# Nanobody variants at a mixed polar and apolar site on Pam3 gp18

The site on the cyanophage baseplate Pam3 plug gp18 domain-containing protein posed a problem of mixed chemistry. Apolar side chains lay among acidic and basic ones, so a binder had to cover the former without leaving the latter stripped of water and partners. All structures and outcomes described here were computed, and none was measured.

Target sequence: MALLEIPLRAEPSQALSLVLGGQDVTLRLFTRDMDDRPRLYCDLMASGVWVWRGRLCHNGQGLKLYDYLPFEGDLVFVDMQADADPQWSGLGDRWRLVWGTDADWAALLADKEEA

Starting nanobody (VHH) sequence: QLQLVESGGGLVQAGGSLRLSCTASGFSIVMGWFRQGPGKEREFVASISADDVLTYYADSVKGRFTISRDNAKNTLYLQMNSLKSEDTAVYYCAAQKSRRLVGFRNASKYQYWGKGTRVTVSS

Predicted complex (target, then binder):
Amino acid sequence: MALLEIPLRAEPSQALSLVLGGQDVTLRLFTRDMDDRPRLYCDLMASGVWVWRGRLCHNGQGLKLYDYLPFEGDLVFVDMQADADPQWSGLGDRWRLVWGTDADWAALLADKEEA
Amino acid sequence: QLQLVESGGGLVQAGGSLRLSCTASGFSIVMGWFRQGPGKEREFVASISADDVLTYYADSVKGRFTISRDNAKNTLYLQMNSLKSEDTAVYYCAAQKSRRLVGFRNASKYQYWGKGTRVTVSS
């Protein structure tokens, strides 16, 4: 299966129900103002089980920390403009969220021949 | 030292099609096309990751242009259909040094640039 872009809205919090790789997923994104700026967090339920809650969203880094977690694939934020962590006001435009299987992600990065 | 050489530019009538090519001397995870029209700032056109999995287009070209790459030949392509006079520009091939999936639309994230190929769309 190819990578899939998850459509997001530019909102401080949102919840989506979708099917990823045959898995029923509930994805929650929410913003917390803990410091001088808002930070984006993620909860994920897959197949009726909370896989993680309160995950801080970092750009370019898979949200699934451990391969043994009961969720196939991984979710990655892509900053279309720079390399900054996602903020709610830019979701769906500046920051895109992409899902792929572990094999899809590995294949994307496999061609590492030096010039 | 990644070298990029564009080809395929030329004169074409509005509504026509043109295919640009860019040969790279080596591998880059994120490559893209930018353009600069007469009297305008350079603007993003399209970008693509390795293995053709992630593609992104400027709104002005979405549905008309298709970016692709052939990693075996280190070649980037831009198929341009339904060309308009507003597409007249010098088109530049660009590649990132970074091995992260970032900054697809941001020219400052591309360190390697070709010298460009001119596309002129006549009415």

Numbering runs sequentially along each chain and follows no antibody scheme. Each round applied one or two swaps to the working design, the best variant up to that point.

## CDR3 and the target's 78–83 segment

Round 1 combined L101I and G103Q, and predicted binding deteriorated sharply. In the binder's CDR3, Leu101 had rested against the target's helical Trp105 and Leu108, while Gly103 had formed main-chain hydrogen bonds with target Asp79 and Ala82. The variant could not be placed reliably on the target, and the loss could not be assigned to either swap.

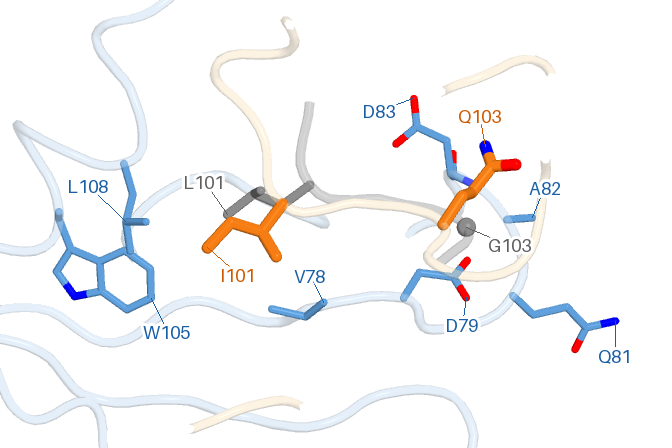
L101I and G103Q, with old side chains in gray, new ones in orange, and target residues including Asp79, Ala82, Trp105 and Leu108 in blue. Only one of the repeated predictions is pictured each time, with dashes for its possible hydrogen bonds; some don't hold up in repeat predictions, and the text doesn't count them.

Once N106D was made in round 2, the binder was predicted to grip more tightly, and the swap was kept. Asn106 had lain against target Gln81 and hydrogen-bonded to its backbone, whereas aspartate only grazed it. Binder Leu54 gained contacts with target Val78, Met80 and Arg96, although some contacts elsewhere lapsed. The benefit may have come from this resettling.

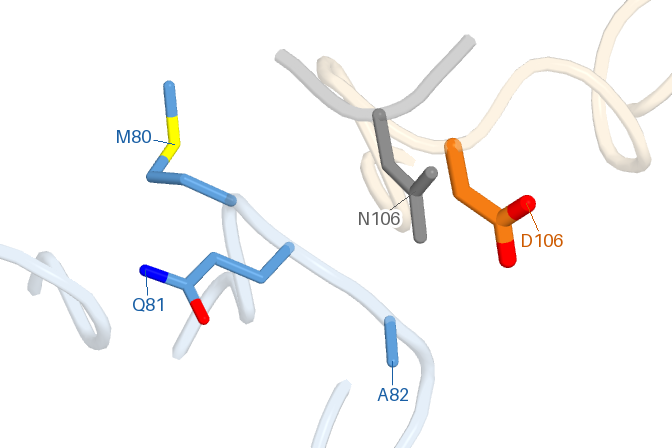
N106D beside target Met80, Gln81 and Ala82.

When A107E was introduced in round 3, modelled binding held steady, and the swap was not adopted. Neither alanine nor glutamate at this CDR3 position engaged the target consistently. A new main-chain hydrogen bond between binder Gln1 and target Ala115 brought no evident advantage.

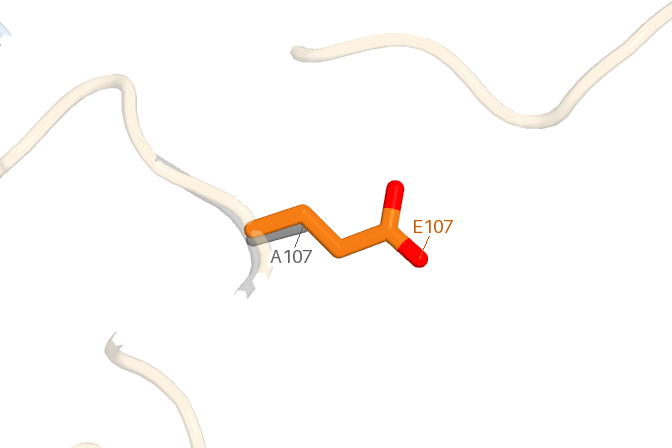
A107E, with no target residue near enough to draw.

The interface computed for Q111G in round 4 was about as good as that of the working design, which stayed unchanged. Binder position 111, at the end of CDR3, made no lasting target contact with or without its side chain.

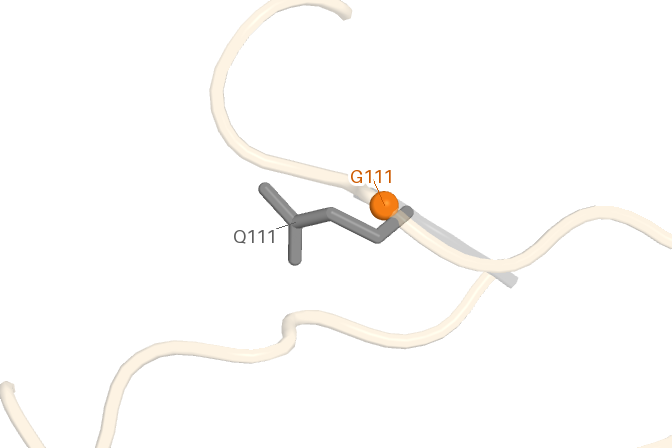
Q111G, with no target residue within drawing range.

With R105A and A107E in place in round 5, the binder far outperformed the working design in the prediction, and both swaps were carried forward. Ala105 kept the main-chain hydrogen bond to target Met80 but gave up the arginine's contact with Gln81. Binder Tyr56 and Leu101 gained contacts with target Asp93 and Leu108, respectively.

Because A107E alone had been neutral, R105A was the likelier cause. In the starting model, Arg105 had paired with target Asp93 but also approached Arg96, so its removal may have eased charge repulsion or crowding.

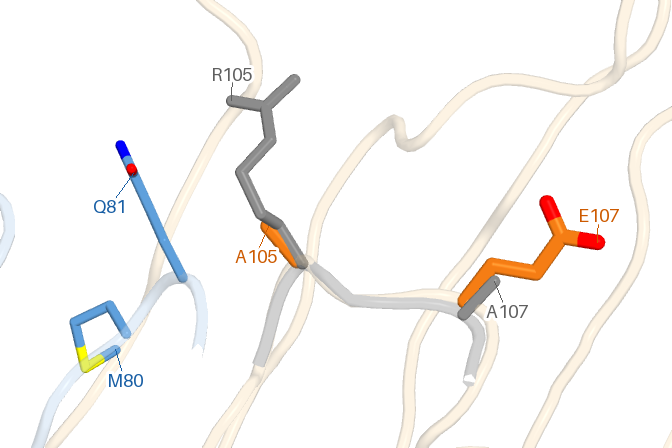
R105A and A107E with target Met80 and Gln81.

## CDR2 and CDR3 along the target's strands and loops

Round 6 paired D51L with L54F in CDR2, and predicted binding fell steeply. Leu51 retained the aspartate's contacts with target Met1 and Leu3 and added Leu108. Leu54 had nestled among target Glu5, Val78, Met80, Arg96 and Val98, but phenylalanine reached only Val98. This suggested a poor fit for the rigid ring, though the round did not separate the swaps. Both were dropped.

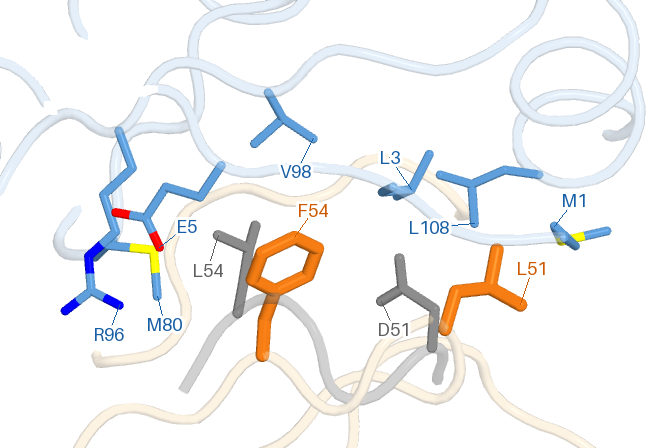
D51L and L54F among target residues including Met1, Leu3, Met80, Val98 and Leu108.

After V102T in round 7, the expected grip was about as tight as before, and valine was retained. In CDR3, Val102 had only skimmed target Asn59, Val78, Asp79, Ala82 and Asp83. Threonine hydrogen-bonded to Asn59 and to the backbone of Asp79 and Ala82, and leaned on Asp83. The new bonds may only have repaid the cost of taking its hydroxyl out of water.

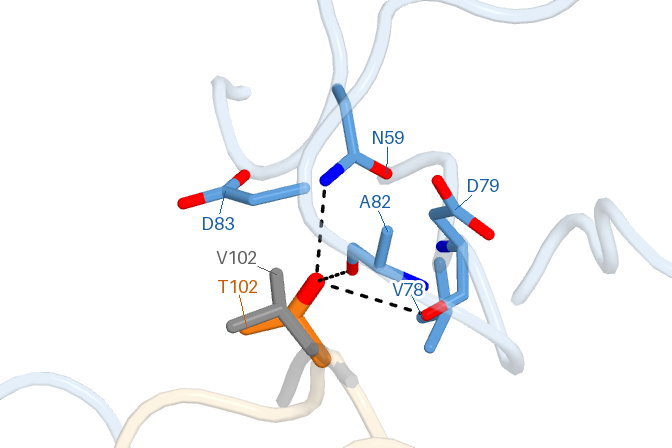
V102T with target Asn59, Val78, Asp79, Ala82 and Asp83.

When Y56R was introduced at the far edge of CDR2 in round 8, modelled binding declined greatly. Tyr56 had lain against target Met80, Gln81 and Asp93 and hydrogen-bonded to Gln81. Arginine kept that bond and the Met80 contact and formed a salt bridge with Asp93, but it also brought positive charge close to target Arg96. Repulsion and the loss of the ring's packing plausibly outweighed the new ion pair.

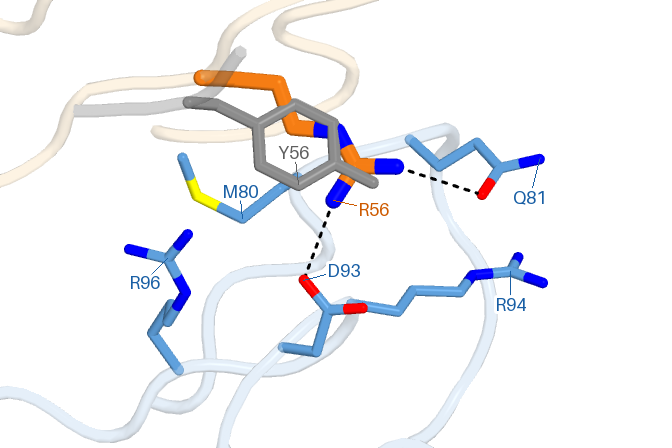
Y56R near target Met80, Gln81, Asp93, Arg94 and Arg96.

The predicted interface for L54G with S98G, in round 9, was far worse than that of the working design, and no dependable bound arrangement emerged. Binder Ser98 in CDR3 had made no regular target contact, whereas Leu54 had covered the strand residues Val78, Arg96 and Val98 of the target. Losing the leucine was the simpler explanation, although either glycine could have loosened its loop.

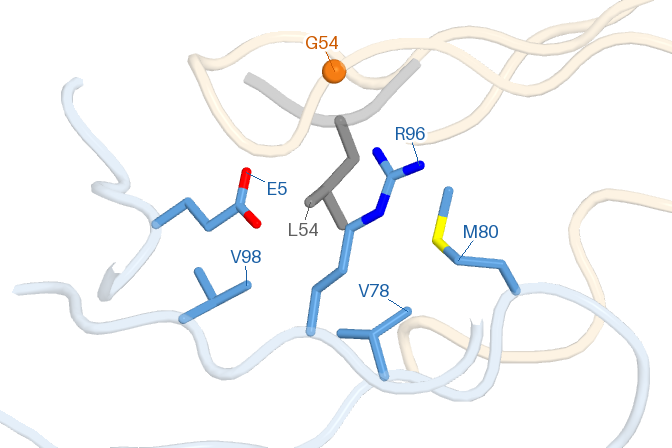
L54G with target Glu5, Val78, Met80, Arg96 and Val98.

With V102A in place in round 10, the binder matched the working design in computed binding, and the swap was not kept. Alanine settled against target Asp83 in place of valine's several glancing contacts, and neighbouring binder Arg100 gained a hydrogen bond to the backbone of target Asn59. Together with the threonine result, this indicated a position tolerant of small side chains.

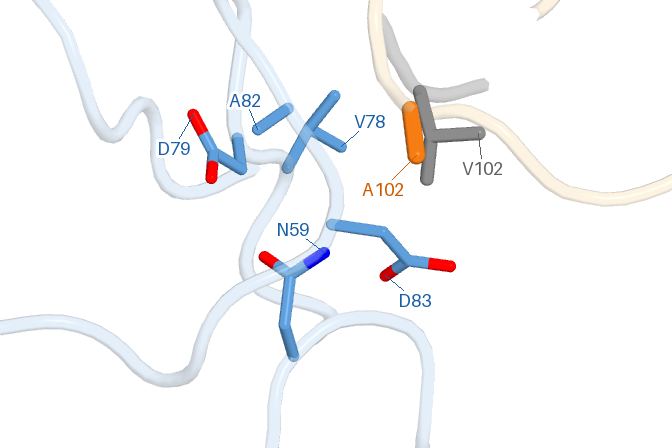
V102A near target Asn59, Val78, Asp79, Ala82 and Asp83.

For F104L in round 11, the result was weaker predicted binding. Phe104 in CDR3 had covered target Val78 and Met80. Leucine preserved both the packing and the main-chain hydrogen bond with Met80 but no longer reached Val78, suggesting that the larger ring was needed to span this apolar patch.

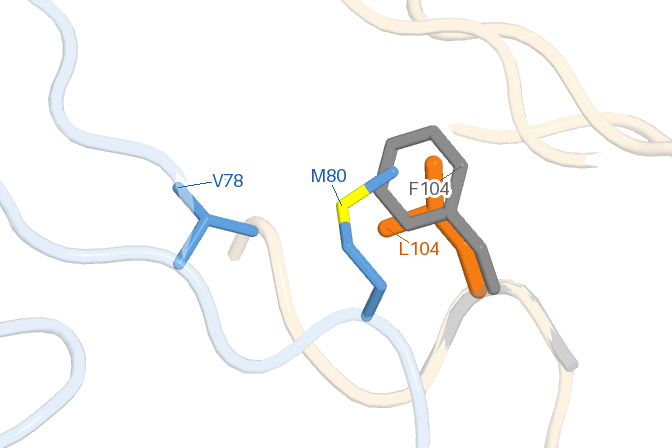
F104L against target Val78 and Met80.

Once R99K was made in round 12, the binder was expected to hold the target about as firmly, and arginine stayed. Arg99 in CDR3 had hydrogen-bonded to the backbone of target Ala110 and touched Asp111. Lysine lost that bond but formed a salt bridge with Asp111, apparently an even trade.

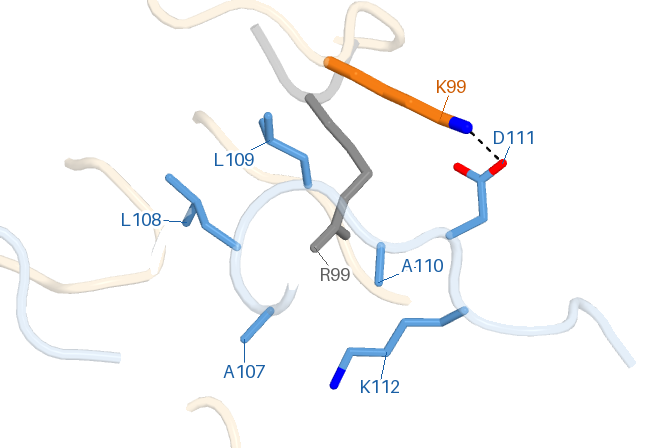
R99K beside the target segment from Ala107 to Lys112.

When G103R was introduced in round 13, computed binding dropped severely. Of the glycine's main-chain hydrogen bonds to target Asp79 and Ala82, arginine kept the first and merely rested against Ala82. Glycine, with no side chain and unusual backbone freedom, probably let CDR3 fit this segment more closely.

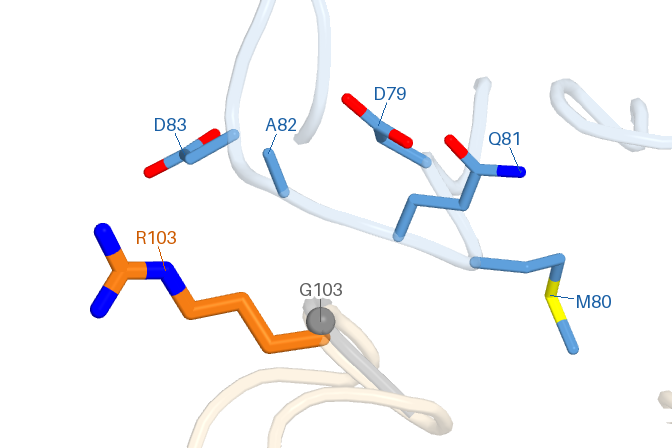
G103R along the target segment from Asp79 to Asp83.

The modelled interface for D106T in round 14 was worse than that of the working design. Asp106 had scarcely met target Gln81, whereas threonine hydrogen-bonded to its backbone. Meanwhile, binder Tyr56 and Leu101 lost contact with target Asp93 and Leu108, respectively. Asparagine and threonine had now both made this bond and both ranked below aspartate, so the charge, or the seating it allowed, seemed to matter more.

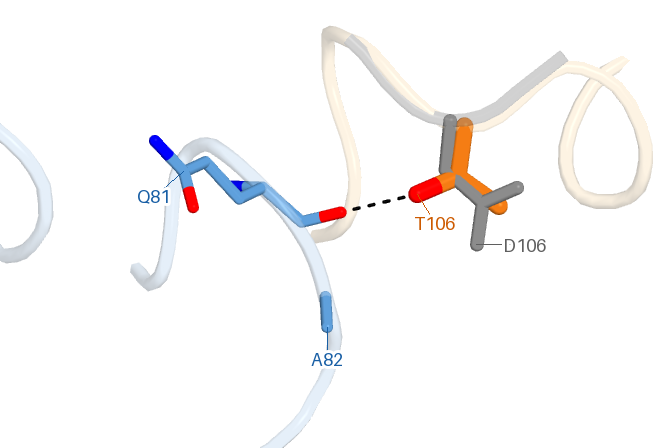
D106T beside target Gln81 and Ala82.

## The three CDRs, the central patch and the target's termini

With D52G in place in round 15, the binder outperformed the working design in predicted binding, and the swap was carried forward. Neither residue at this CDR2 position held a steady contact with the target. Adjacent Asp51, however, shifted from target Met1 to Ala2 and gained a hydrogen bond to the backbone of Leu3, while binder Tyr56 and Leu101 slipped from target Asp93 and Leu108. Glycine may have helped indirectly, by letting the loop turn toward the target's N-terminus.

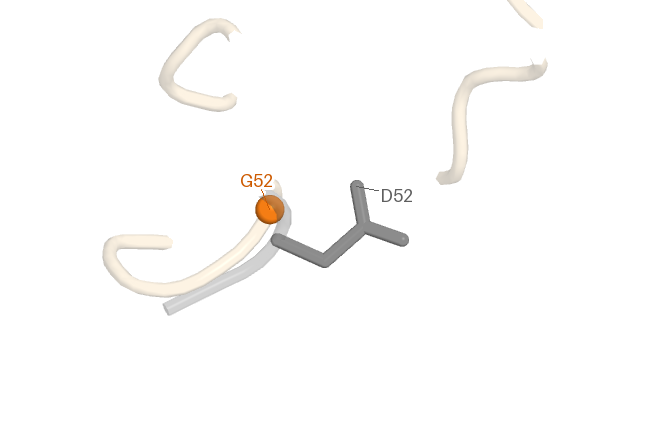
D52G, with no target residue close enough to show.

Round 16 tested L54F alone, and predicted binding deteriorated sharply. Phenylalanine touched target Leu3 and Val98 but forfeited the leucine's contacts with Glu5, Val78, Met80 and Arg96. Binder Asp51 and Val53 also lost contacts with the target's N-terminal residues. The ring appeared too bulky or too flat for this spot, and could by itself have accounted for the loss in round 6.

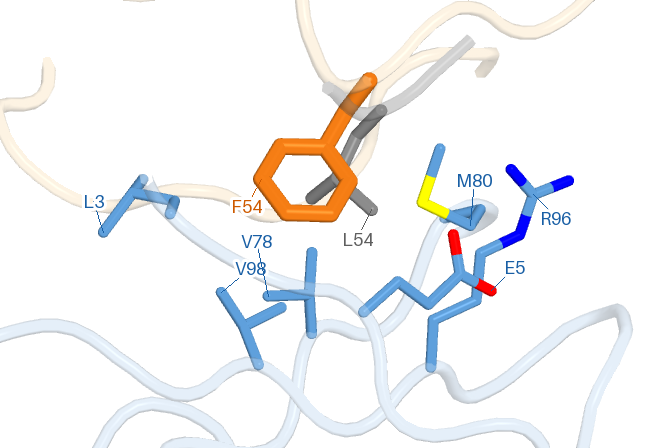
L54F among target Leu3, Glu5, Val78, Met80, Arg96 and Val98.

After F27L in round 17, the modelled grip was essentially unchanged, and phenylalanine was retained. Phe27 in CDR1 had lain against target Lys112, whereas leucine only brushed Asp111. Binder Tyr56 and Leu101 regained their contacts with target Asp93 and Leu108, so the Lys112 contact was presumably either minor or compensated.

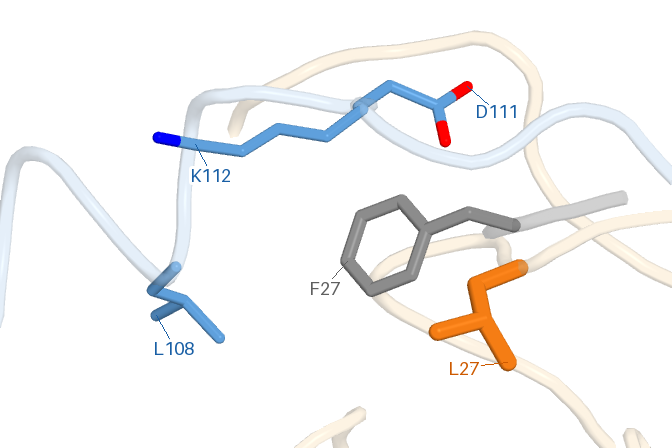
F27L near target Leu108, Asp111 and Lys112.

When G103I and A105N were introduced together in round 18, predicted binding declined steeply, and the complex could not be modelled with confidence. Both original residues had bonded main chain to main chain with the target, Gly103 with Asp79 and Ala82, and Ala105 with Met80. A branched side chain at 103 was the likelier culprit given round 13, but the effect of Asn105 was not isolated.

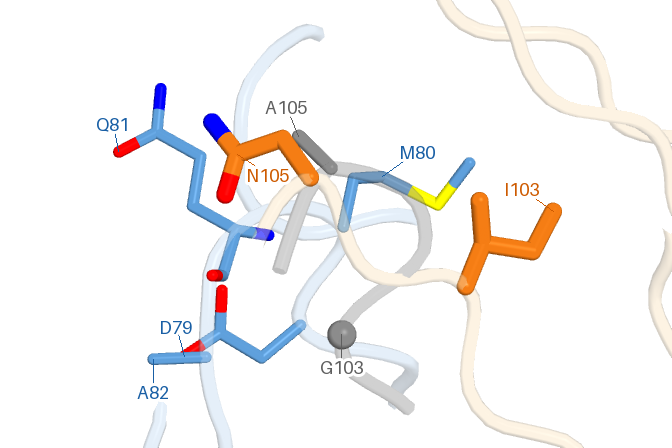
G103I and A105N laid onto the earlier design's pose, with target Asp79, Met80, Gln81 and Ala82.

The computed interface for D51I in round 19 was poorer than that of the working design. Asp51 had touched target Ala2 and hydrogen-bonded to the backbone of Leu3. Isoleucine lay against Met1 and Leu3, but its side chain could offer no such bond, and binder Leu54 lost contact with target Met80. Apolar packing did not appear to make up for the polar anchor.

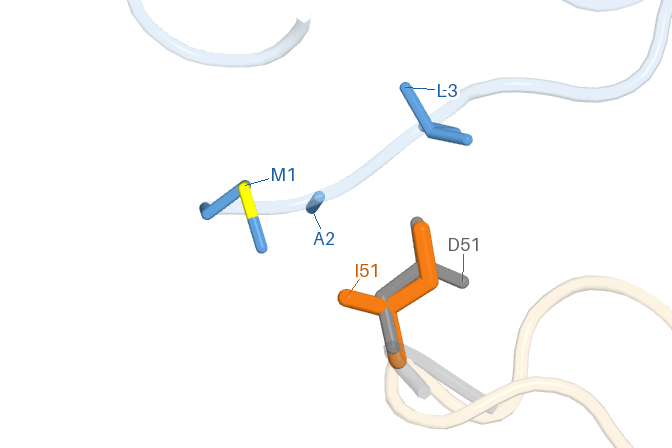
D51I beside target Met1, Ala2 and Leu3.

## The interface as a whole

The best design was the one from round 15. It carried D52G, R105A, N106D and A107E, had a confidently modelled interface, and ranked far above the start in predicted binding.

Final sequence: QLQLVESGGGLVQAGGSLRLSCTASGFSIVMGWFRQGPGKEREFVASISADGVLTYYADSVKGRFTISRDNAKNTLYLQMNSLKSEDTAVYYCAAQKSRRLVGFADESKYQYWGKGTRVTVSS

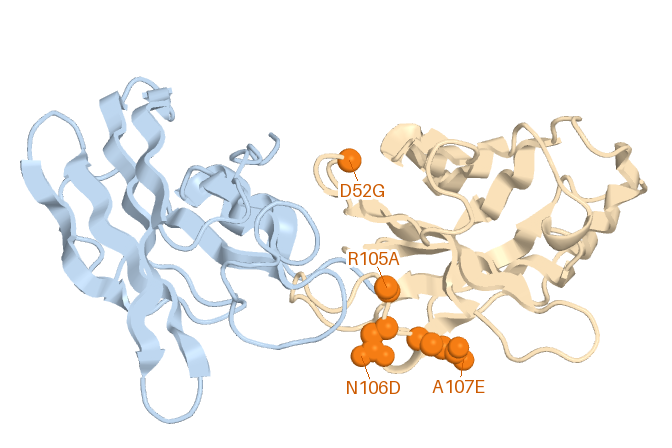
The final complex, with the target in pale blue, the binder in pale orange, and side chains that differ from the start as orange spheres.

The predictions favored a CDR3 whose backbone paired with target Asp79, Met80 and Ala82. That arrangement did best with glycine at binder position 103, phenylalanine at 104 over target Val78 and Met80, a small alanine at 105 (tested alongside Glu107), and aspartate at 106. Around CDR2, they favored leucine at 54 against the target's strands, tyrosine at 56 over target Met80 and Gln81, and a hydrogen-bonding aspartate at 51 followed by a flexible glycine. Binder positions 27, 99, 102, 107 and 111 tolerated the swaps tried.

The predictions disfavored bulk at 103, an aromatic ring at 54, a smaller aliphatic residue at 104, an apolar residue at 51, and positive charge near target Arg96. On this surface, keeping the backbone pairing and close apolar fit counted for more in the models than adding a hydrogen bond or salt bridge.